Engineer: The target is the type IV pilus assembly protein PilZ from Betaproteobacteria.

Target sequence: MKQTPHHSKAGERDAGKLGIPEPTSERVVPLDEIKLAIGDSFQIQTQIEQAEARYYVKLVGYLKGRSVLVTIPEAEGRLCYVREGQAFVVRFFAGRNAYAFTANVLKSSSIPFPHMHLSYPSQVRGLVVRAGERVPVRIICAVVMQEDMRTVTAAGLLTNLSVSGALLSAKTRLGSSGDLLSLKFRFDIREIEFVTSIDAAIRSVSQDEYGEFLHGLQFAGLANDVAIALTAFVYQKLAESPH

Starting binder: SERVFKLVDKMTKKQAIQLFLDFMMYAKHIGKWDRDVVNRILGGNLLDQEKVEEEDLKKALKEFGKYLFGV

Predicted starting complex, target first:
């Protein structure tokens, strides 16, 4: 079992009172507009001092404007000490989105079961992720093509990636709409390297303001292990936002 | 071969939990989130880190991956 945490002062969320407003790519929603289920896992992270711990707790319920009721965090089979007023950042997934809010412990008790009341958040920050959302990347790749019965290799940079396609930047135009490319590149799945080759069709070509050719790619014929690895990578990147 | 599942064997417990959460997000995005199926694979309180054995977690993670990707 492994858990890690970060500090800030807290209270109800006011505009700008998380200590640092996040970049504008996030949106704010009320907690009660998020589809939650009893027993959902929340990650909580301490806001006190230099040592931060992350724990998983289960949602028991909430009463709007009063509190969010969760289990007391455990580490190594023992209940963690929580004190009244202790601040946490709470993170969870619901539907297609990652959410975060700050809260303070209002009260904790072991009876009838270990639980704590967290302050009800005035606002919840959400990263809204659509199906097929592209994640920004900077992945160097080798591009393999066939020209005049010859194998030609070029270098390129993947600048975004989804489970079904990518954007490929290159110094030269690598082809036209409908042409096939083979992309060789590597990426990390939870710090473990995965090396792959993916076939892709060019769906669009444009130029940026620096003269680079941008190729919109659609992946073709993904092997199962490549599809799994790519999906793991994309969703890892989504889970790491906004951080 | 299923290279990702071999990578799971190399993961720490923390890394495997993180990958499991990534797959849960994917499942919700593609509409394959079914609490009864997930609970059978996860064993109810699988993400109760204090009680789950690393070997059991990795086995459940591979089964969840197979369910999601149809393998």
């Amino acid at each position: 079992m492994k858990q890690t945490p970060h500090h800030s002062k807290a209270g109800e969320r006011d505009a700008g009172k998380l200590g640092i407003p996040e970049p504008t790519s996030e949106r704010v929603v009320p907690l009660d507009e998020i589809k939650l289920a009893i027993g959902d896992s929340f990650q909580i992270q301490t806001q006190i001092e230099q040592a931060e711990a992350r724990y998983y707790v289960k949602l028991v319920g909430y009463l709007k404007g009063r509190s969010v009721l969760v289990t007391i965090p455990e580490a190594e089979g023992r209940l963690c000490y929580v004190r009244e007023g202790q601040a946490f950042v709470v993170r969870f997934f619901a539907g297609r989105n990652a959410y975060a809010f700050t809260a303070n412990v209002l009260k904790s008790s072991s009876i009838p079961f270990p639980h704590m009341h967290l302050s009800y958040p005035s606002q919840v920050r959400g990263l809204v992720v659509r199906a097929g959302e592209r994640v920004p990347v900077r992945i160097i790749c080798a591009v393999v093509m066939q020209e005049d019965m010859r194998t030609v290799t070029a270098a390129g940079l993947l600048t975004n990636l989804s489970v079904s396609g990518a954007l490929l930047s290159a110094k030269t135009r690598l082809g036209s709409s409908g042409d096939l490319l083979s992309l060789k590149f590597r990426f990390d799945i939870r710090e473990i390297e995965f090396v792959t080759s993916i076939d892709a069709a060019i769906r669009s070509v444009s130029q940026d303001e620096y003269g680079e050719f941008l190729h919109g790619l659609q992946f073709a014929g993904l092997a199962n292990d490549v599809a799994i690895a790519l999906t793991a990578f994309v969703y890892q990147k989504l889970a790491e936002s906004p951080h | 071969s299923e290279r990702v599942f071999k990578l799971v064997d190399k993961m720490t417990k923390k890394q495997a939990i993180q990958l499991f959460l990534d797959f849960m997000m994917y499942a919700k995005h593609i509409g394959k989130w079914d609490r009864d199926v997930v609970n059978r694979i996860l064993g109810g309180n699988l993400l109760d880190q204090e009680k789950v054995e690393e070997e059991d977690l990795k086995k459940a993670l591979k089964e969840f991956g197979k369910y999601l990707f149809g393998v």

Analyst: Every gain, loss or lack of change described here, like every structure, is computed rather than measured.

Engineer: The first trial is F69V, in the binder's fourth helix. What happens?

Analyst: Computed binding goes down sharply. F69 rests against the target's I228 and T231, and with valine the binder has no reliable placement. Valine is also hydrophobic, but probably too short to reach that helical surface. The starting design remains the reference, the best so far.

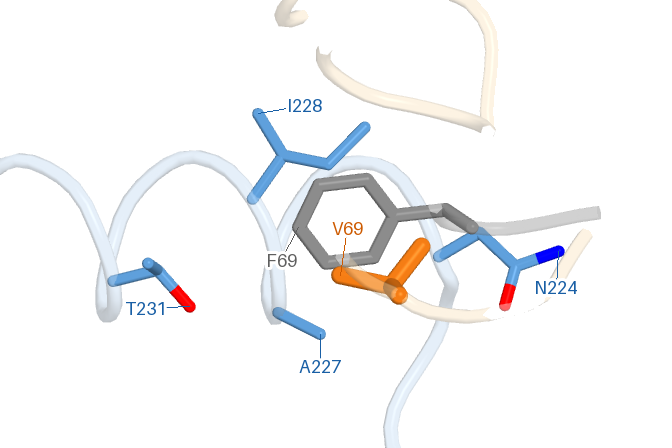
F69V near target N224, A227, I228 and T231, with the old side chain gray, the new one orange and target residues blue. The close-ups each come from a single predicted structure, whose polar contacts are dashed; the discussion ignores those that don't recur across predictions.

Engineer: What about L21E, in the second helix?

Analyst: Predicted affinity increases, and this becomes the reference. Leucine lies against target Y56, whereas glutamate has no consistent partner here. The binder shifts, its M25 losing contact with target F93 and its H29 with target R96. A charged side chain may suit a partly exposed site, but the contacts do not explain the gain.

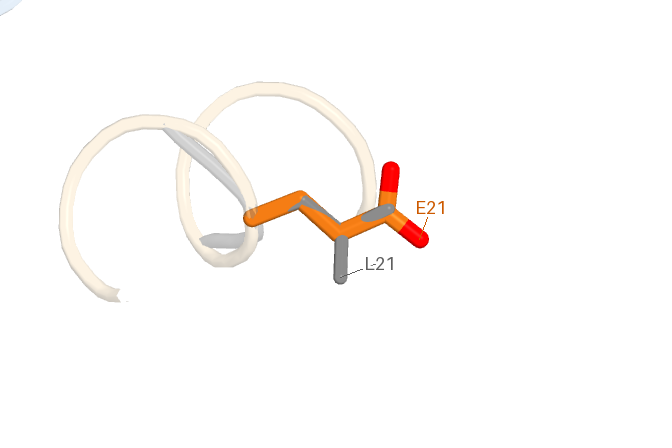
L21E, with the old binder overlaid on the new pose and no target residue close enough to draw.

Engineer: With E21 kept, how does L7V in the first helix fare?

Analyst: It ranks far worse and is dropped. L7 sits against I192 and F194 on a target strand, and the valine variant finds no dependable binding position. That hydrophobic patch seems to need leucine's reach, and valine's branching near the backbone also suits a helix less well.

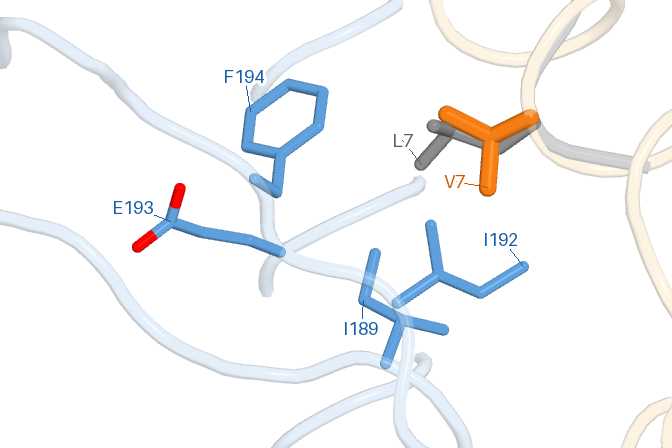
L7V overlaid on the earlier pose, with target I189, I192, E193 and F194.

Engineer: And L19Q, in the second helix?

Analyst: The edit is predicted to impair binding severely. L19 only grazes target I189, R190 and A232, yet glutamine leaves the docking uncertain. A polar amide may be costly in this largely hydrophobic spot, or it may disturb the binder's own packing. Leucine stays.

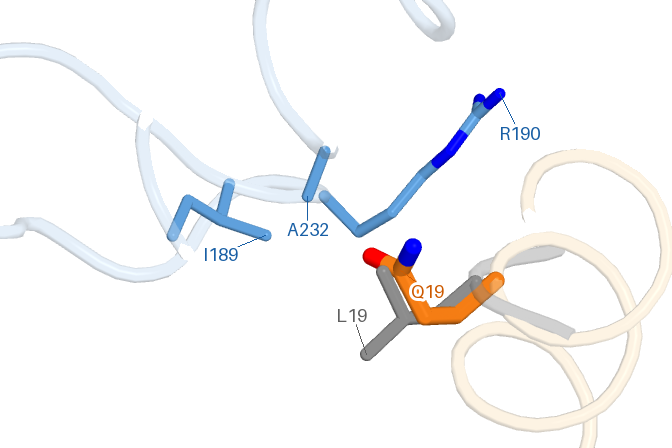
L19Q overlaid on the earlier pose, with target I189, R190 and A232.

Engineer: What does Q15M do, earlier in that helix?

Analyst: Predicted affinity decreases steeply, so glutamine is retained. Q15 forms a hydrogen bond to the backbone of target R190. Methionine is similar in size but cannot replace the amide's hydrogen bonding, which may be why the variant has no well-defined bound arrangement.

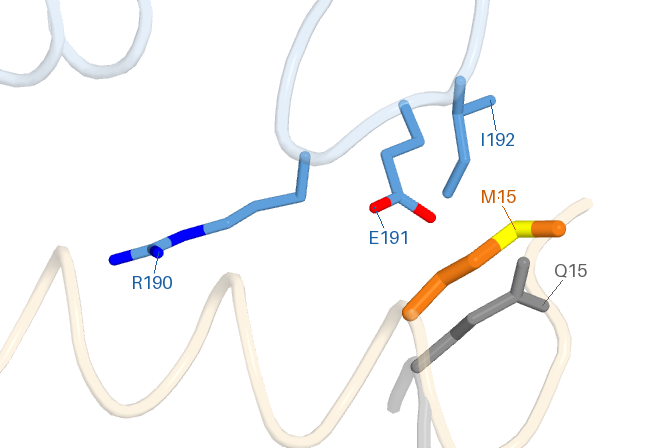
Q15M beside target R190, E191 and I192.

Engineer: How about D22S, also in the second helix?

Analyst: It is predicted to be very harmful. D22 makes a salt bridge with target R190 and lies against target Y235 and Q236. With serine, no convincing complex emerges. Losing the negative charge is a likely cause, though the lost packing could matter too. The reference keeps aspartate.

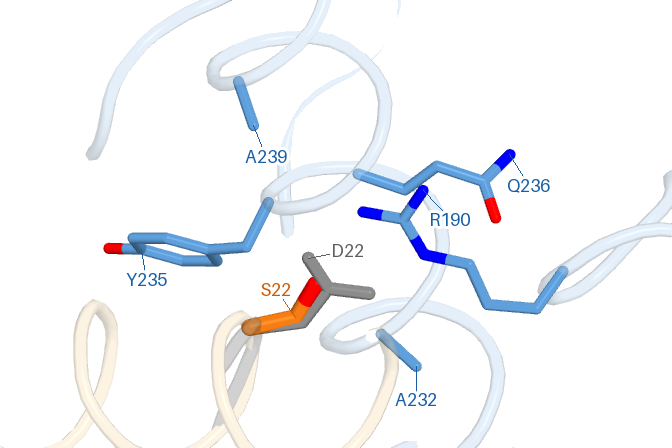
D22S overlaid on the earlier pose, with target R190, A232, Y235, Q236 and A239.

Engineer: One turn along, what comes of Y26L?

Analyst: Computed binding goes down a long way, and the edit is set aside. Y26 covers target T231 and Y235, while the leucine variant cannot be placed with any certainty. A broad aromatic ring probably fits this face of the target helix in a way that a smaller, branched side chain cannot.

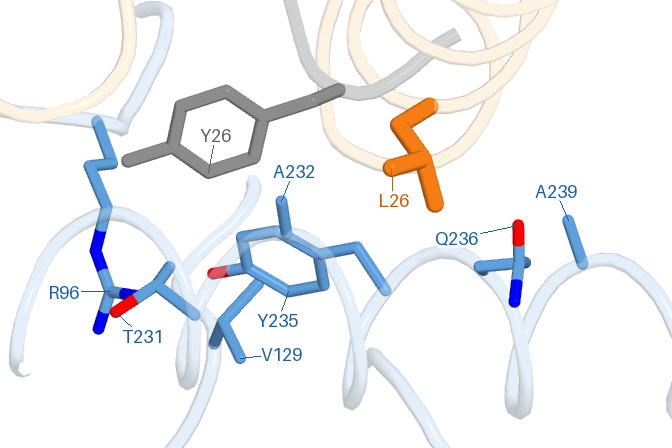
Y26L among target R96, V129, T231, A232, Y235, Q236 and A239.

Engineer: What is the result of G65I, in the fourth helix?

Analyst: It ranks far better and becomes the reference. Glycine has no lasting contact, whereas isoleucine reaches target I228. The binder shifts, and the backbones of its S1, E2 and R3 gain hydrogen bonds to target D225. Meanwhile, binder R3 loses its salt bridge to D225, and binder V4 leaves target A229. Added hydrophobic packing plausibly drives the gain, and replacing a flexible glycine may also steady the helix.

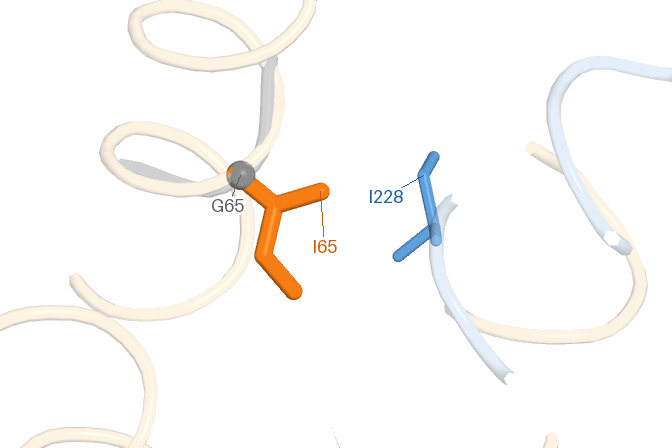
G65I beside target I228, with the old binder overlaid on the new pose.

Engineer: With E21 and I65 in place, what does H29K in the second helix do?

Analyst: Predicted affinity is about the same. Histidine contacts target V129 and Y235 and hydrogen-bonds to that tyrosine. In a shifted complex, lysine still lies against Y235 but trades the rest for a salbridge with target E133. The exchange appears roughly even, and H29 stays.

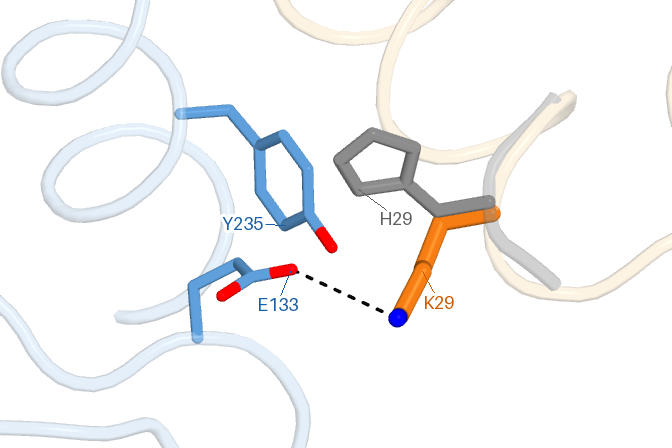
H29K with target E133 and Y235, the old binder overlaid on the new pose.

Engineer: And next door, I30V?

Analyst: That edit is predicted to be harmless, but brings no benefit and is not kept. I30 has no regular target partner, and valine only brushes target R96 and A131. Removing a methyl group probably costs little at the interface's edge.

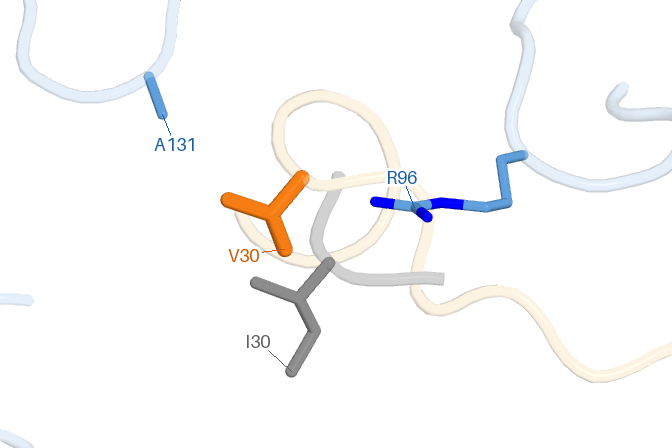
I30V near target R96 and A131.

Engineer: How does R35Y, in the third helix, compare?

Analyst: It ranks level with the reference, which stands. Arginine skims target I38, G39 and S41, and tyrosine makes no persistent contact. Such light touches seem to contribute little, given that even removing the charge leaves the ranking much as it was.

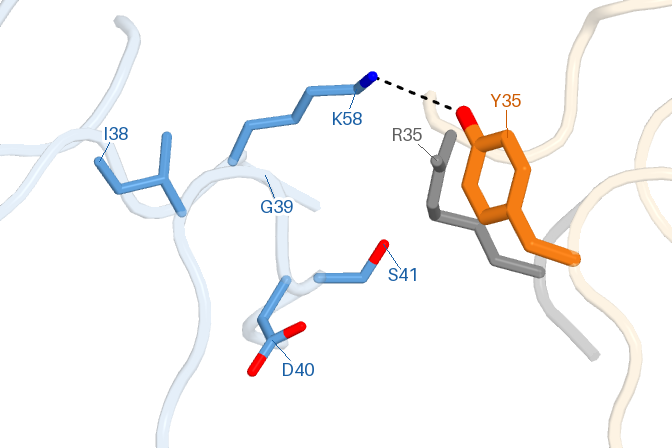
R35Y with target I38, G39, D40, S41 and K58.

Engineer: Back in the second helix, what about M25F?

Analyst: Computed binding hardly moves, so methionine remains. In the reference it contacts target Y235, and phenylalanine adds target F93 and L238. Binder E21 also meets target Y56, and binder E50 meets target E74. However, binder D22 loses its packing against Y235, and binder D48 approaches the similarly charged E74. The gains and penalties may cancel.

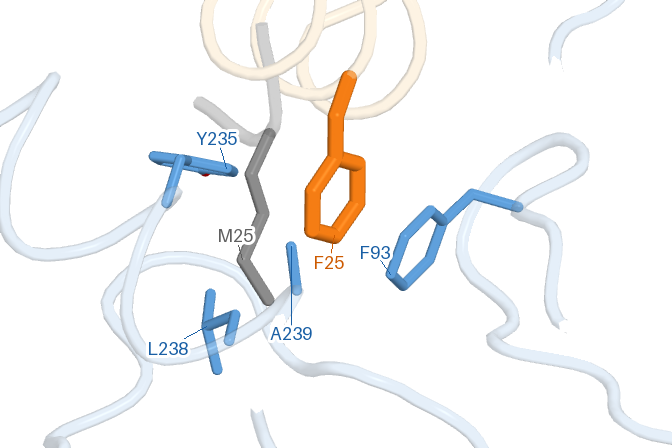
M25F among target F93, Y235, L238 and A239.

Engineer: What follows from E2D, at the start of the first helix?

Analyst: The predicted effect is neutral, and the reference is unchanged. Either residue hydrogen-bonds to target D225 through its own backbone, so side-chain length probably matters little. Binder V4 regains contact with target A229, without evident benefit.

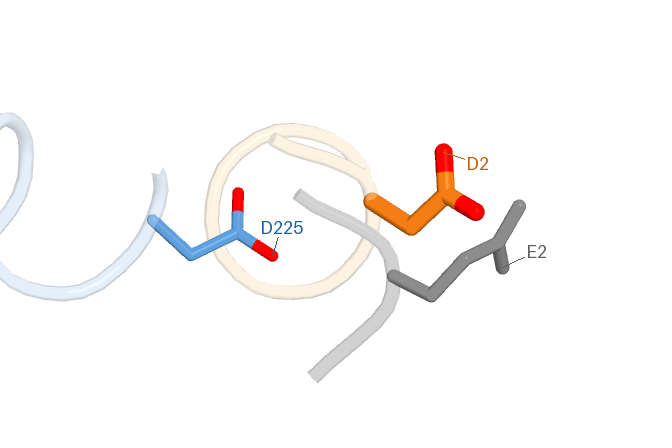
E2D beside target D225.

Engineer: And I65E, in the fourth helix?

Analyst: Predicted affinity decreases greatly. Isoleucine nestles against target I228, while glutamate leaves the binder without a trustworthy position. A charge beside that hydrophobic side chain is probably unfavorable. Together with the glycine comparison, this suggests that the site rewards nonpolar bulk. I65 is retained.

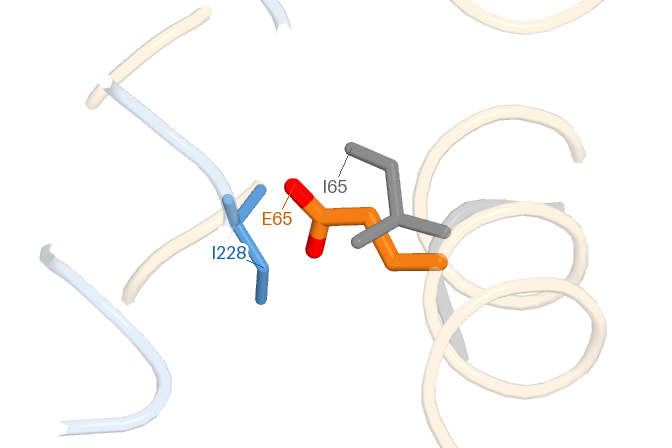
I65E overlaid on the earlier pose, with target I228.

Engineer: How does K10H, in the first helix, turn out?

Analyst: Computed binding holds steady, and lysine stays. Both residues make only glancing contact with target I192, and binder V4 again picks up target A229. The position appears peripheral enough to accept either side chain.

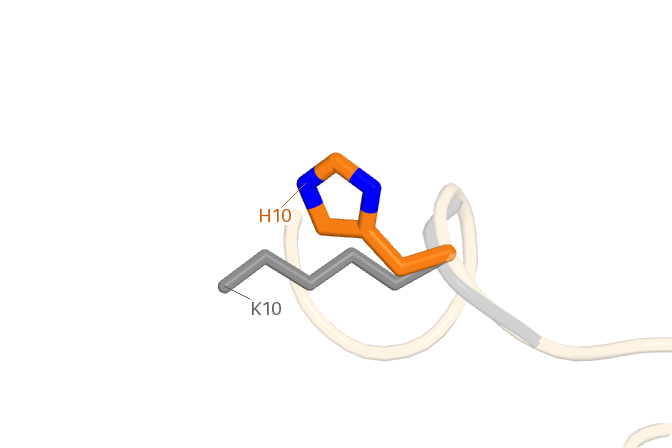
K10H, with the old binder overlaid on the new pose and no target residue near enough to draw.

Engineer: What about W33Y, in the loop after the second helix?

Analyst: It is predicted to improve binding and becomes the reference. Tryptophan has no stable target contact, and the smaller, more polar tyrosine just reaches target D40. Elsewhere, binder L19, E21 and M25 gain packing against target I189, Y56 and A239, respectively, while binder V71 loses target N224. The benefit may come from better seating of the second helix more than from the tyrosine's own faint contact.

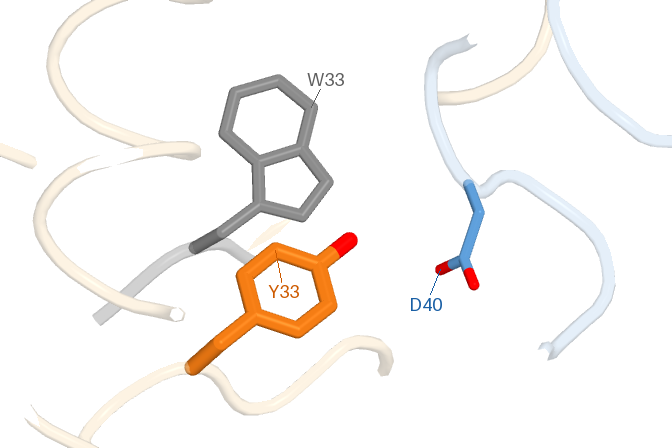
W33Y near target D40.

Engineer: Which design ranks best overall?

Analyst: The one carrying L21E, G65I and W33Y, whose predicted binding is far better than that of the starting design.

Its sequence: SERVFKLVDKMTKKQAIQLFEDFMMYAKHIGKYDRDVVNRILGGNLLDQEKVEEEDLKKALKEFIKYLFGV

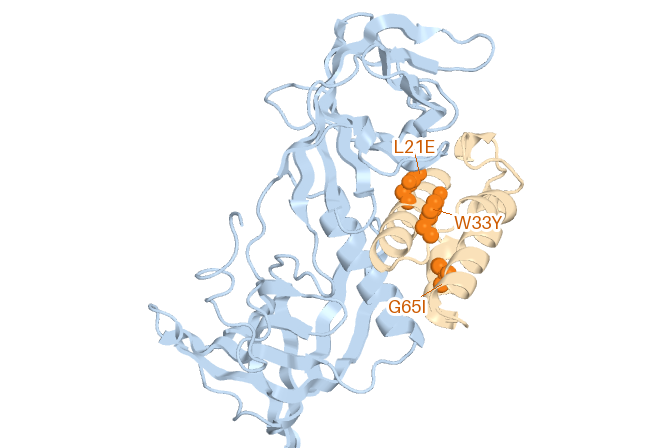
The whole final complex, with the target pale blue, the binder pale orange and side chains that differ from the start as orange spheres.

Engineer: So what does this target want from a binder?

Analyst: The predictions favor substantial hydrophobic cover along the target helix from I228 to Y235. Binder I65 and F69 meet I228, binder F23 spans I228, T231 and A232, and the ring of binder Y26 lies on T231 and Y235. The neighboring target patch of I189, I192 and F194 favors leucine at binder positions 7 and 19.

Target R190 calls for polar partners, with binder Q15 hydrogen-bonding to its backbone and binder D22 pairing with its charge. Target D225 takes hydrogen bonds from the binder's N-terminal backbone. Glutamate is preferred to leucine at binder position 21, where in the final complex it forms a salt bridge with target K58 and a hydrogen bond with target S41. Tyrosine is preferred to tryptophan at binder position 33, perhaps indirectly.

Binder positions 2, 10, 25, 29, 30 and 35 each tolerate the one alternative tried. The predictions argue against shrinking binder L7, Y26 or F69, putting polar or charged side chains at positions 19 or 65, and removing the groups that engage target R190.